The target was a DUF4176 domain-containing protein from Collinsella intestinalis.

Target sequence: MNGHNEWLPIGSVVLMDGGSRAVTITGCMLREESGQLWDYVGVPHPQGWSGPGSLMVFNRGDIARVVALGYMDPDGDRFLAELDAHDEEWRQHRADAAAAHGSVDTDRGADV

Starting nanobody, numbered sequentially along the chain: EVQLVESGGGLVQAGGSLRLSCVASGITLGRGGLAWYRQPPGNERDWVATIAFSITEYADSVKGRFTVSRDNAKNTLYLQMNSLEPEDTATYYCWDLFYDIWGQGTLVTVSS

The two are predicted to dock like this:
Amino acid sequence: MNGHNEWLPIGSVVLMDGGSRAVTITGCMLREESGQLWDYVGVPHPQGWSGPGSLMVFNRGDIARVVALGYMDPDGDRFLAELDAHDEEWRQHRADAAAAHGSVDTDRGADV
Amino acid sequence: EVQLVESGGGLVQAGGSLRLSCVASGITLGRGGLAWYRQPPGNERDWVATIAFSITEYADSVKGRFTVSRDNAKNTLYLQMNSLEPEDTATYYCWDLFYDIWGQGTLVTVSS
């Protein structure tokens, strides 16, 4: 199943592996203040955004099922193509950021 | 097996301090908002504090006394409770928005 590795359009609704909560994708290629990188940011279905505590971050590999695709038009298709064109570099940056933040809490100011 | 387990509760005199821990297994914390709730005896479950990324929020009744934090390397959410009052007596629960799961709770009793 290759659907988990493809970039989904913004507005898509997905179910997370290990959870029953549906999530609406609201953004992609997120950098946290910590420097950690995530494929997606989303909000819980059906309530949506209700403050910073409602935001969720996850990667394509966390998705168990796509419930609905977001709105797709030529602008959206071009955006997804741009994401695809840069995806290898993005995955490398994401892996590098994850390694830098894994267990190294004492070096946060020096290494991050 | 997916679960959250709270610990660190107990009996403490007013003015004292406790640190609660919530350890996750089978899931990774920090993918979304994490919260502490409490249920005083005979009452409904009340929100206490939320941490989402770098943002923390607190109920007015605990601001300045309680601090929520997390340690991603230990997959653990913390609640540092200082200047405890008898009104803080409750069973304290942790909640993970991403997975929509609760712990079983830890009892805090503050004596005068």

All structures and binding effects described here were computed rather than measured, and may be mistaken.

The first mutant carried asparagine in place of Leu97, in the binder's CDR3. Its predicted affinity, set against the starting design, came out ahead. With leucine, the nanobody had no reliably modelled position on the target. Asn97 hydrogen-bonded to target Arg21 through both backbone and side chain, and also to the backbone of target Gly53. An amide can donate and accept hydrogen bonds, which probably suited this polar spot better than a hydrocarbon did. This mutant became the incumbent, the design on which further mutations were made.

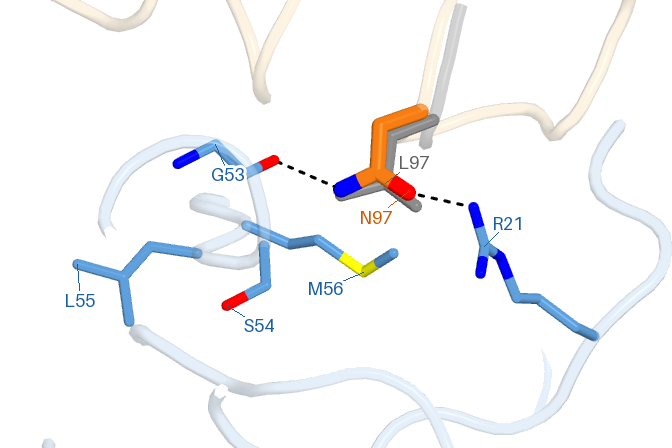
Asparagine in place of Leu97 near target Arg21 and Gly53, with the old side chain gray, the new one orange and target residues blue. The close-ups each come from a single predicted structure, whose polar contacts are dashed; some don't hold up in repeat predictions, and the text doesn't count them.

The next mutant combined aspartate in place of Phe53, threonine in place of Ser54 and tryptophan in place of Ile55, all in CDR2, with glutamate in place of Asp100 in CDR3. The set was predicted to be favorable for binding. Phe53 had rested on target Val57, whereas Asp53 lay against target Glu32 and hydrogen-bonded to Ser34 and the backbone of Glu33 and Ser34, despite the like charges of the two glutamates. Thr54 kept the serine's hydrogen bond to target Glu33 and added contact with Ser34. Trp55, like the isoleucine, lay on target Pro52. Glu100 still touched target Arg21 but now formed a salt bridge with it and a hydrogen bond to Ser20, plausibly through its longer reach. Binder Ala52 lost its packing on target Pro52, and Asn97 its side-chain bond to Arg21. No single mutation could be credited, and all four were carried forward.

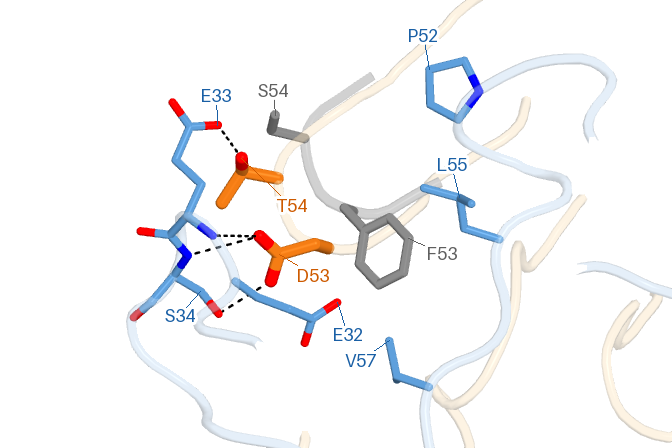
Aspartate and threonine in place of Phe53 and Ser54, with target Glu32, Glu33, Ser34 and Val57.

With tryptophan in place of Phe98 in CDR3, the binder underperformed the incumbent in the prediction. Both rings sat on a hydrophobic patch formed by target Met16, Met56 and Phe58, so the contacts did not explain the loss. The larger indole may have fitted less comfortably. Phe98 was retained.

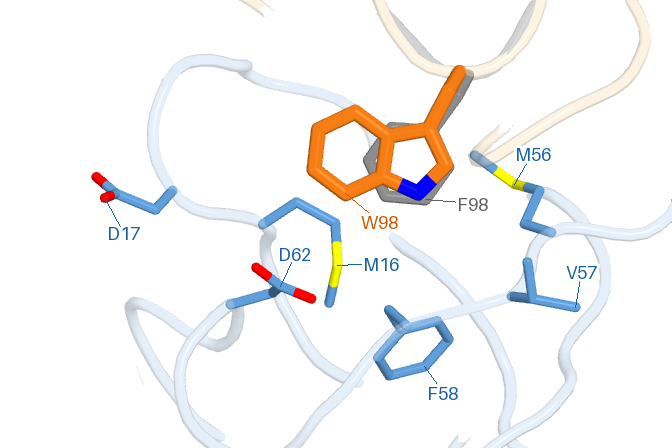
Tryptophan in place of Phe98, with target Met16, Met56 and Phe58.

Histidine in place of Tyr99, also in CDR3, made the modelled interaction much weaker than the incumbent's. Tyr99 had lain against target Gly18, and with histidine no dependable binding arrangement emerged. Glycine leaves the backbone exposed for a flat ring to cover, and the smaller, more polar imidazole may have covered it poorly.

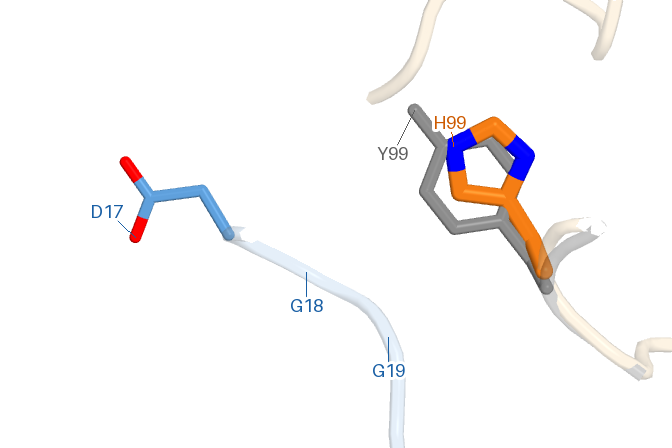
Histidine in place of Tyr99, laid onto the earlier design's pose, near target Asp17, Gly18 and Gly19.

Tryptophan in place of Tyr99 was expected to leave binding about as it was. The indole rested on target Gly18 just as the phenol had. This suggested that a broad aromatic face mattered more here than the tyrosine hydroxyl. With nothing gained, Tyr99 stayed.

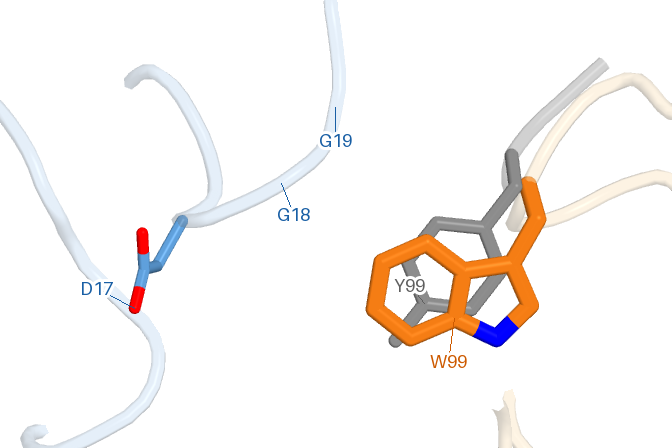
Tryptophan in place of Tyr99, with target Asp17, Gly18 and Gly19.

Carrying arginine in place of Asp53, the binder was severely impaired in predicted binding relative to the incumbent. A positive charge might have seemed a natural partner for target Glu32 and Glu33, yet the complex could no longer be modelled with confidence. Aspartate's hydrogen bonds to the target's Glu33–Ser34 loop apparently counted for more than charge matching. Arginine, long and chiefly a donor, is ill suited to accepting bonds from backbone amides.

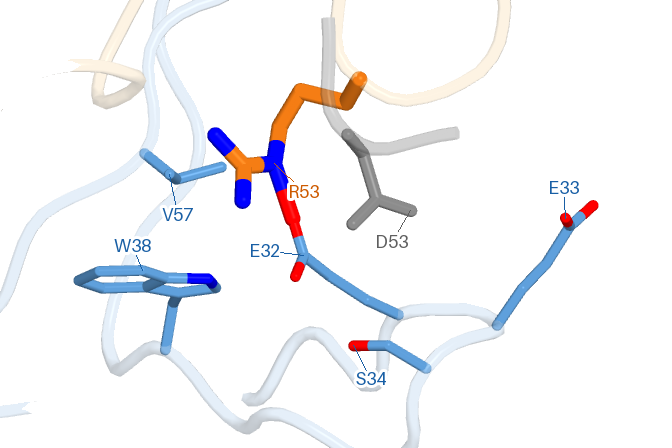
Arginine in place of Asp53, with target Glu32, Glu33 and Ser34.

The computed affinity of the mutant with methionine in place of Arg31, in CDR1, came out far behind the incumbent's. Arg31 had leaned on target Trp38, formed a salt bridge with Asp62 and paired backbone to backbone with Val57. The mutant found no convincing placement. Methionine could in principle preserve the backbone bond and some packing, so the missing charged group was the likely cause.

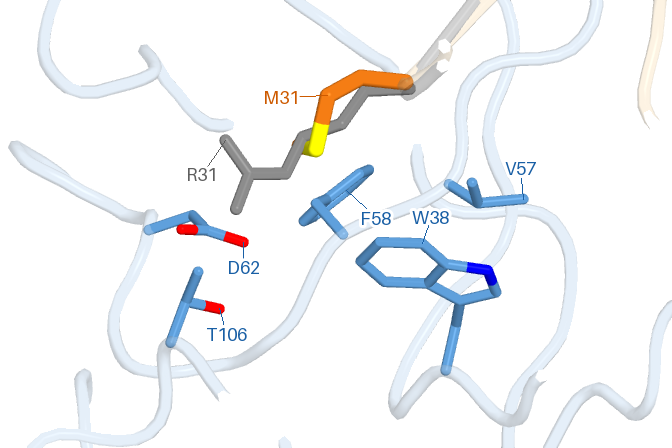
Methionine in place of Arg31, laid onto the earlier design's pose, near target Trp38, Val57 and Asp62.

Tyrosine in place of Glu100 was computed to be strongly unfavorable. The glutamate had engaged target Ser20 and Arg21, while the tyrosine mutant yielded no trustworthy complex. An aromatic ring can stack on arginine but cannot form a salt bridge, so this site appeared to prefer an acid.

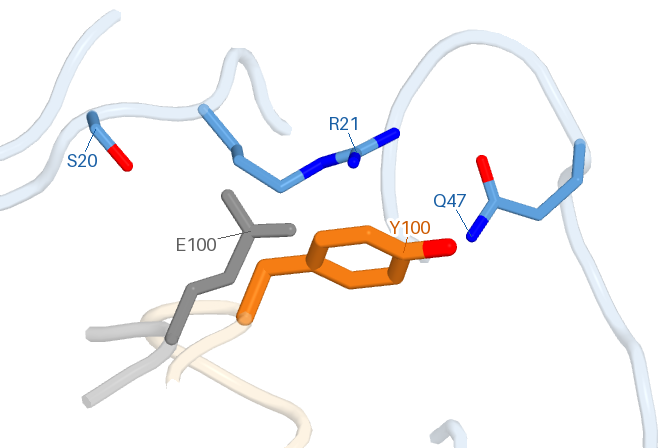
Tyrosine in place of Glu100, with target Ser20 and Arg21.

When serine in place of Asp53 was assessed, the binder fell far short of the incumbent in predicted binding. Serine removed the like charge beside target Glu32 and Glu33, but the binding mode became uncertain. A short hydroxyl side chain presumably could not reproduce the carboxylate's hydrogen bonds to the loop. Asp53 remained.

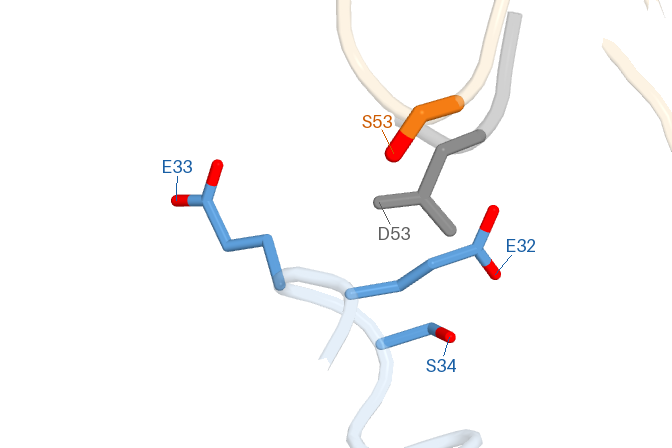
Serine in place of Asp53, with target Glu32, Glu33 and Ser34.

Proline in place of Gly33, glutamate in place of Asp53, isoleucine in place of Thr54 and methionine in place of Phe98 together made the predicted interaction far weaker. No reliable complex was obtained. Binder Gly33, in CDR1, had shared a backbone hydrogen bond with target Gly53, which proline, rigid and lacking an amide hydrogen, could have disrupted. Glutamate lengthened the acid facing the target's Glu33–Ser34 loop, isoleucine removed a hydroxyl there, and methionine took the ring from the hydrophobic patch. Their individual effects could not be separated.

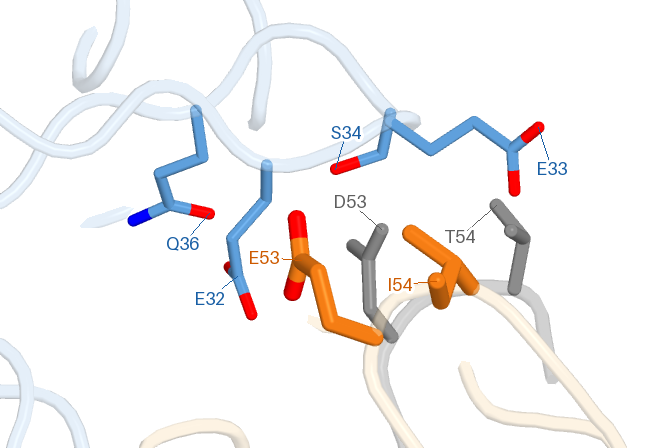
Glutamate and isoleucine in place of Asp53 and Thr54, laid onto the earlier design's pose, near target Glu32, Glu33 and Ser34.

Phenylalanine in place of the binder's Ala52, in CDR2, was expected to improve binding. Alanine had only grazed target Pro52 and Gly53, whereas the ring reached target Pro52, Leu55 and Val57. Binder Trp55 also gained contact with target Gly53, although Asn97 lost its hydrogen bond to that residue. Covering a nonpolar surface that a methyl group left open probably outweighed the loss. This mutant became the incumbent.

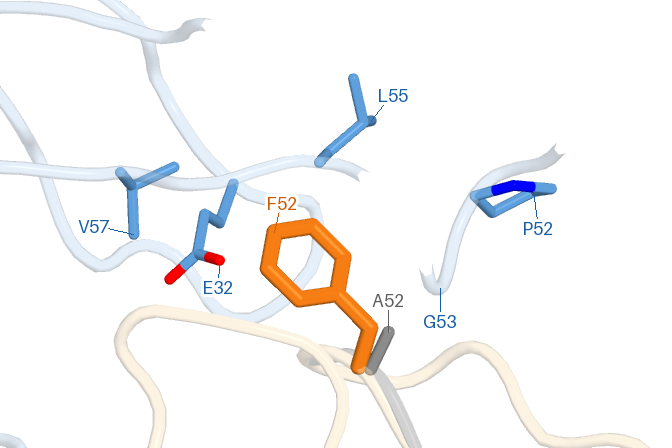
Phenylalanine in place of Ala52, with target Pro52, Gly53, Leu55 and Val57.

With proline in place of Phe98, the binder's modelled binding was greatly impaired in relation to the incumbent. The ring's contacts with target Met16, Met56 and Phe58 gave way to an unresolved binding mode. Proline offers little reach into such a patch and may also have distorted CDR3.

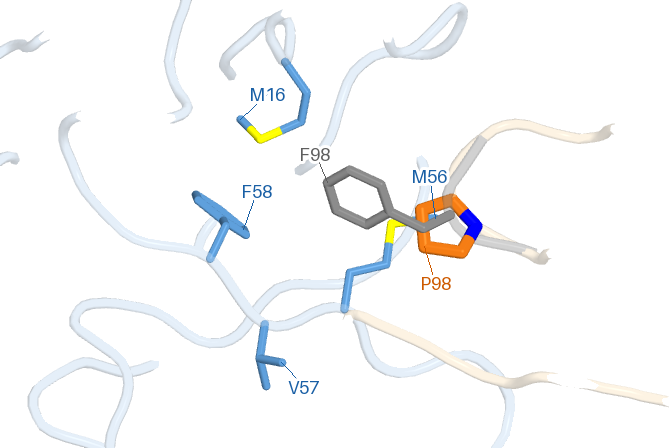
Proline in place of Phe98, laid onto the earlier design's pose, near target Met16, Met56 and Phe58.

The predicted affinity of the mutant with tyrosine in place of Phe98 came out roughly even with the incumbent's. Tyrosine kept the contacts with target Met16, Met56 and Phe58, while binder Thr54 ceased to pack against target Glu33. The patch seemed to accept the same six-membered ring with or without a hydroxyl. Phe98 was kept.

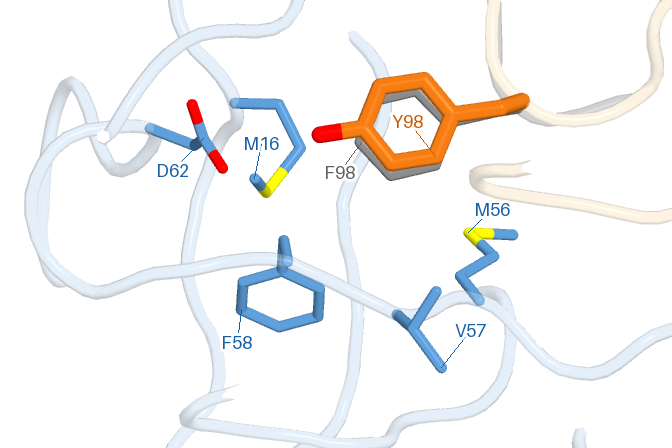
Tyrosine in place of Phe98, with target Met16, Met56 and Phe58.

A further mutant had arginine in place of Thr28 in CDR1, lysines in place of Asp53 and Thr54, and leucine in place of Tyr99. The combination was predicted to be highly unfavorable, and it left the nanobody without a credible position. Thr28 had made no consistent contact, but the lysines replaced the residues bonded to target Glu33 and Ser34, and leucine removed the ring over Gly18. Although no one mutation could be blamed, positive charge again brought no benefit beside the acidic loop.

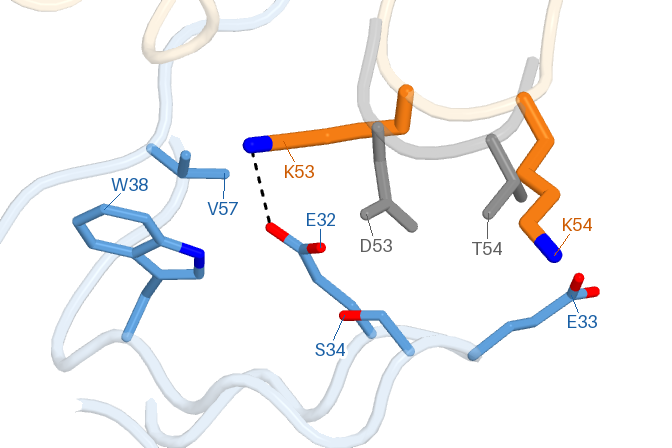
Lysines in place of Asp53 and Thr54, with target Glu32, Glu33 and Ser34.

Given isoleucine in place of Phe98, the binder underperformed the incumbent by a wide computed margin. Its placement was too uncertain to assign contacts. Hydrophobicity alone was apparently insufficient, and a short side chain branching close to the backbone may have been unable to span target Met16, Met56 and Phe58.

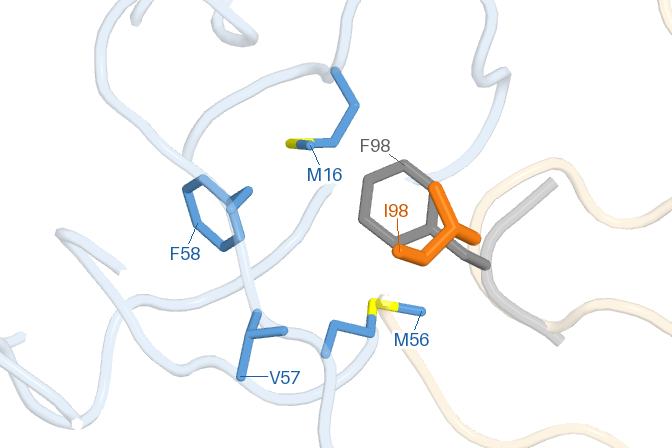
Isoleucine in place of Phe98, with target Met16, Met56 and Phe58.

Serine in place of the binder's Gly32, in CDR1, made the predicted interaction stronger than the incumbent's. Glycine had only brushed target Leu55. Serine hydrogen-bonded to the backbone of target Gly53 and Leu55 and nestled against Met56. Binder Thr54 lost its packing on target Glu33, and Trp55 its contact with target Gly53. The small hydroxyl probably filled a gap while satisfying backbone polar groups. This mutant took over as the incumbent.

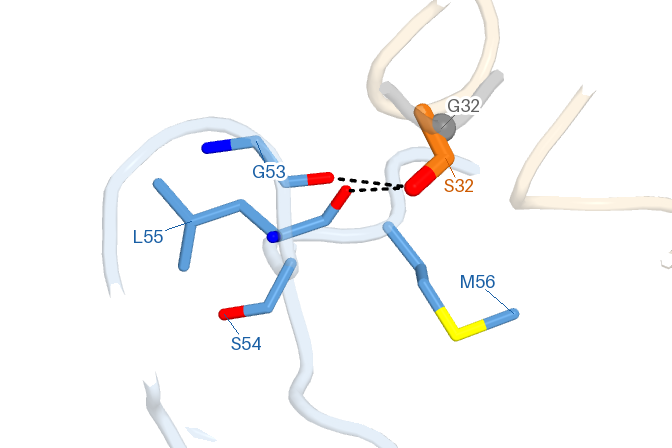
Serine in place of Gly32, with target Gly53, Leu55 and Met56.

Leucine in place of Phe98 was expected to weaken binding. It held on to target Met56 but no longer reached Met16 or Phe58. The loss was milder than with isoleucine, perhaps because leucine branches farther from the backbone and better mimics phenylalanine, but it covered only part of the patch. Phe98 stayed.

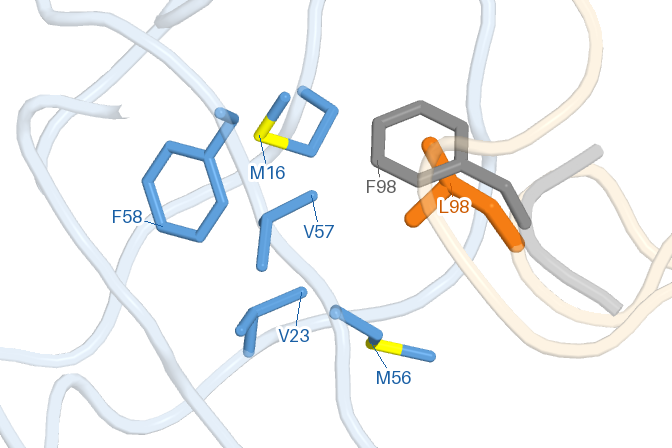
Leucine in place of Phe98, with target Met16, Met56 and Phe58.

Carrying glutamine in place of Arg31, serine in place of Asp53, proline in place of Thr54 and arginine in place of Glu100, the binder was badly impaired in predicted binding. No well-defined complex remained. The mutations removed the charges that had paired with target Asp62 and Arg21 and replaced both residues bonded to the Glu33–Ser34 loop. Serine at binder position 53 had already been very damaging alone, so the cost of the others could not be judged.

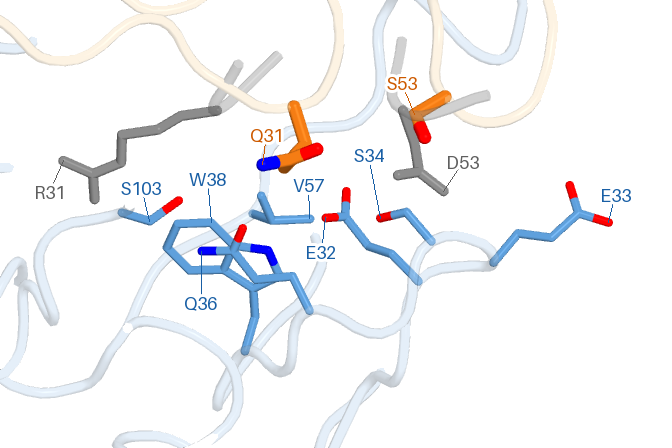
Glutamine and serine in place of Arg31 and Asp53, laid onto the earlier design's pose, near target Glu32, Glu33, Ser34 and Trp38.

The modelled affinity of the mutant with phenylalanine in place of Ser32 came out far behind the incumbent's. Serine's bonds to the backbone of target Gly53 and Leu55 were beyond a phenyl ring, and the mutant could not be confidently placed. Since glycine, which also lacks a hydroxyl, had been tolerated, crowding was the likelier explanation. Ser32 was retained.

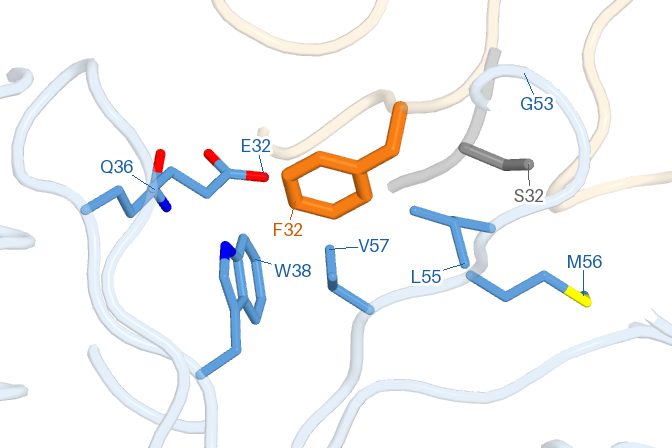
Phenylalanine in place of Ser32, with target Gly53, Leu55 and Met56.

The best design overall was therefore the mutant that introduced Ser32, which also carried Phe52, Asp53, Thr54, Trp55, Asn97 and Glu100. It had a confidently modelled interface and far better predicted binding than the starting nanobody.

Final sequence: EVQLVESGGGLVQAGGSLRLSCVASGITLGRSGLAWYRQPPGNERDWVATIFDTWTEYADSVKGRFTVSRDNAKNTLYLQMNSLEPEDTATYYCWDNFYEIWGQGTLVTVSS

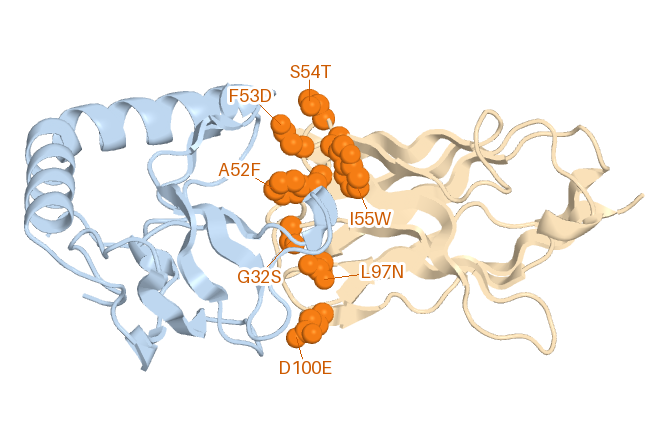
The whole final complex, with the target pale blue, the binder pale orange and the side chains that differ from the start shown as orange spheres.

The predictions favored a binder that covered this target's nonpolar surfaces with rings and met its polar groups with closely fitting partners. In CDR1, that meant arginine at position 31 for target Trp38 and Asp62, a small serine at 32 for the backbone of target Gly53 and Leu55, and glycine at 33 for backbone pairing. In CDR2, phenylalanine at 52 covered target Pro52 and Leu55, and aspartate at 53 bonded to the Glu33–Ser34 loop. Thr54 and Trp55 supported them, though neither was tested alone. In CDR3, the preferences were asparagine at 97 and glutamate at 100 for target Arg21, phenylalanine or tyrosine at 98 for Met16, Met56 and Phe58, and tyrosine or tryptophan at 99 over Gly18.

The predictions disfavored bulk at binder position 32, aliphatic or oversized side chains at 98, histidine at 99, and removal of the charge at 31 or 100. They also argued against exchanging Asp53 merely to relieve a like charge, since its hydrogen bonds appeared to be worth more than the repulsion cost.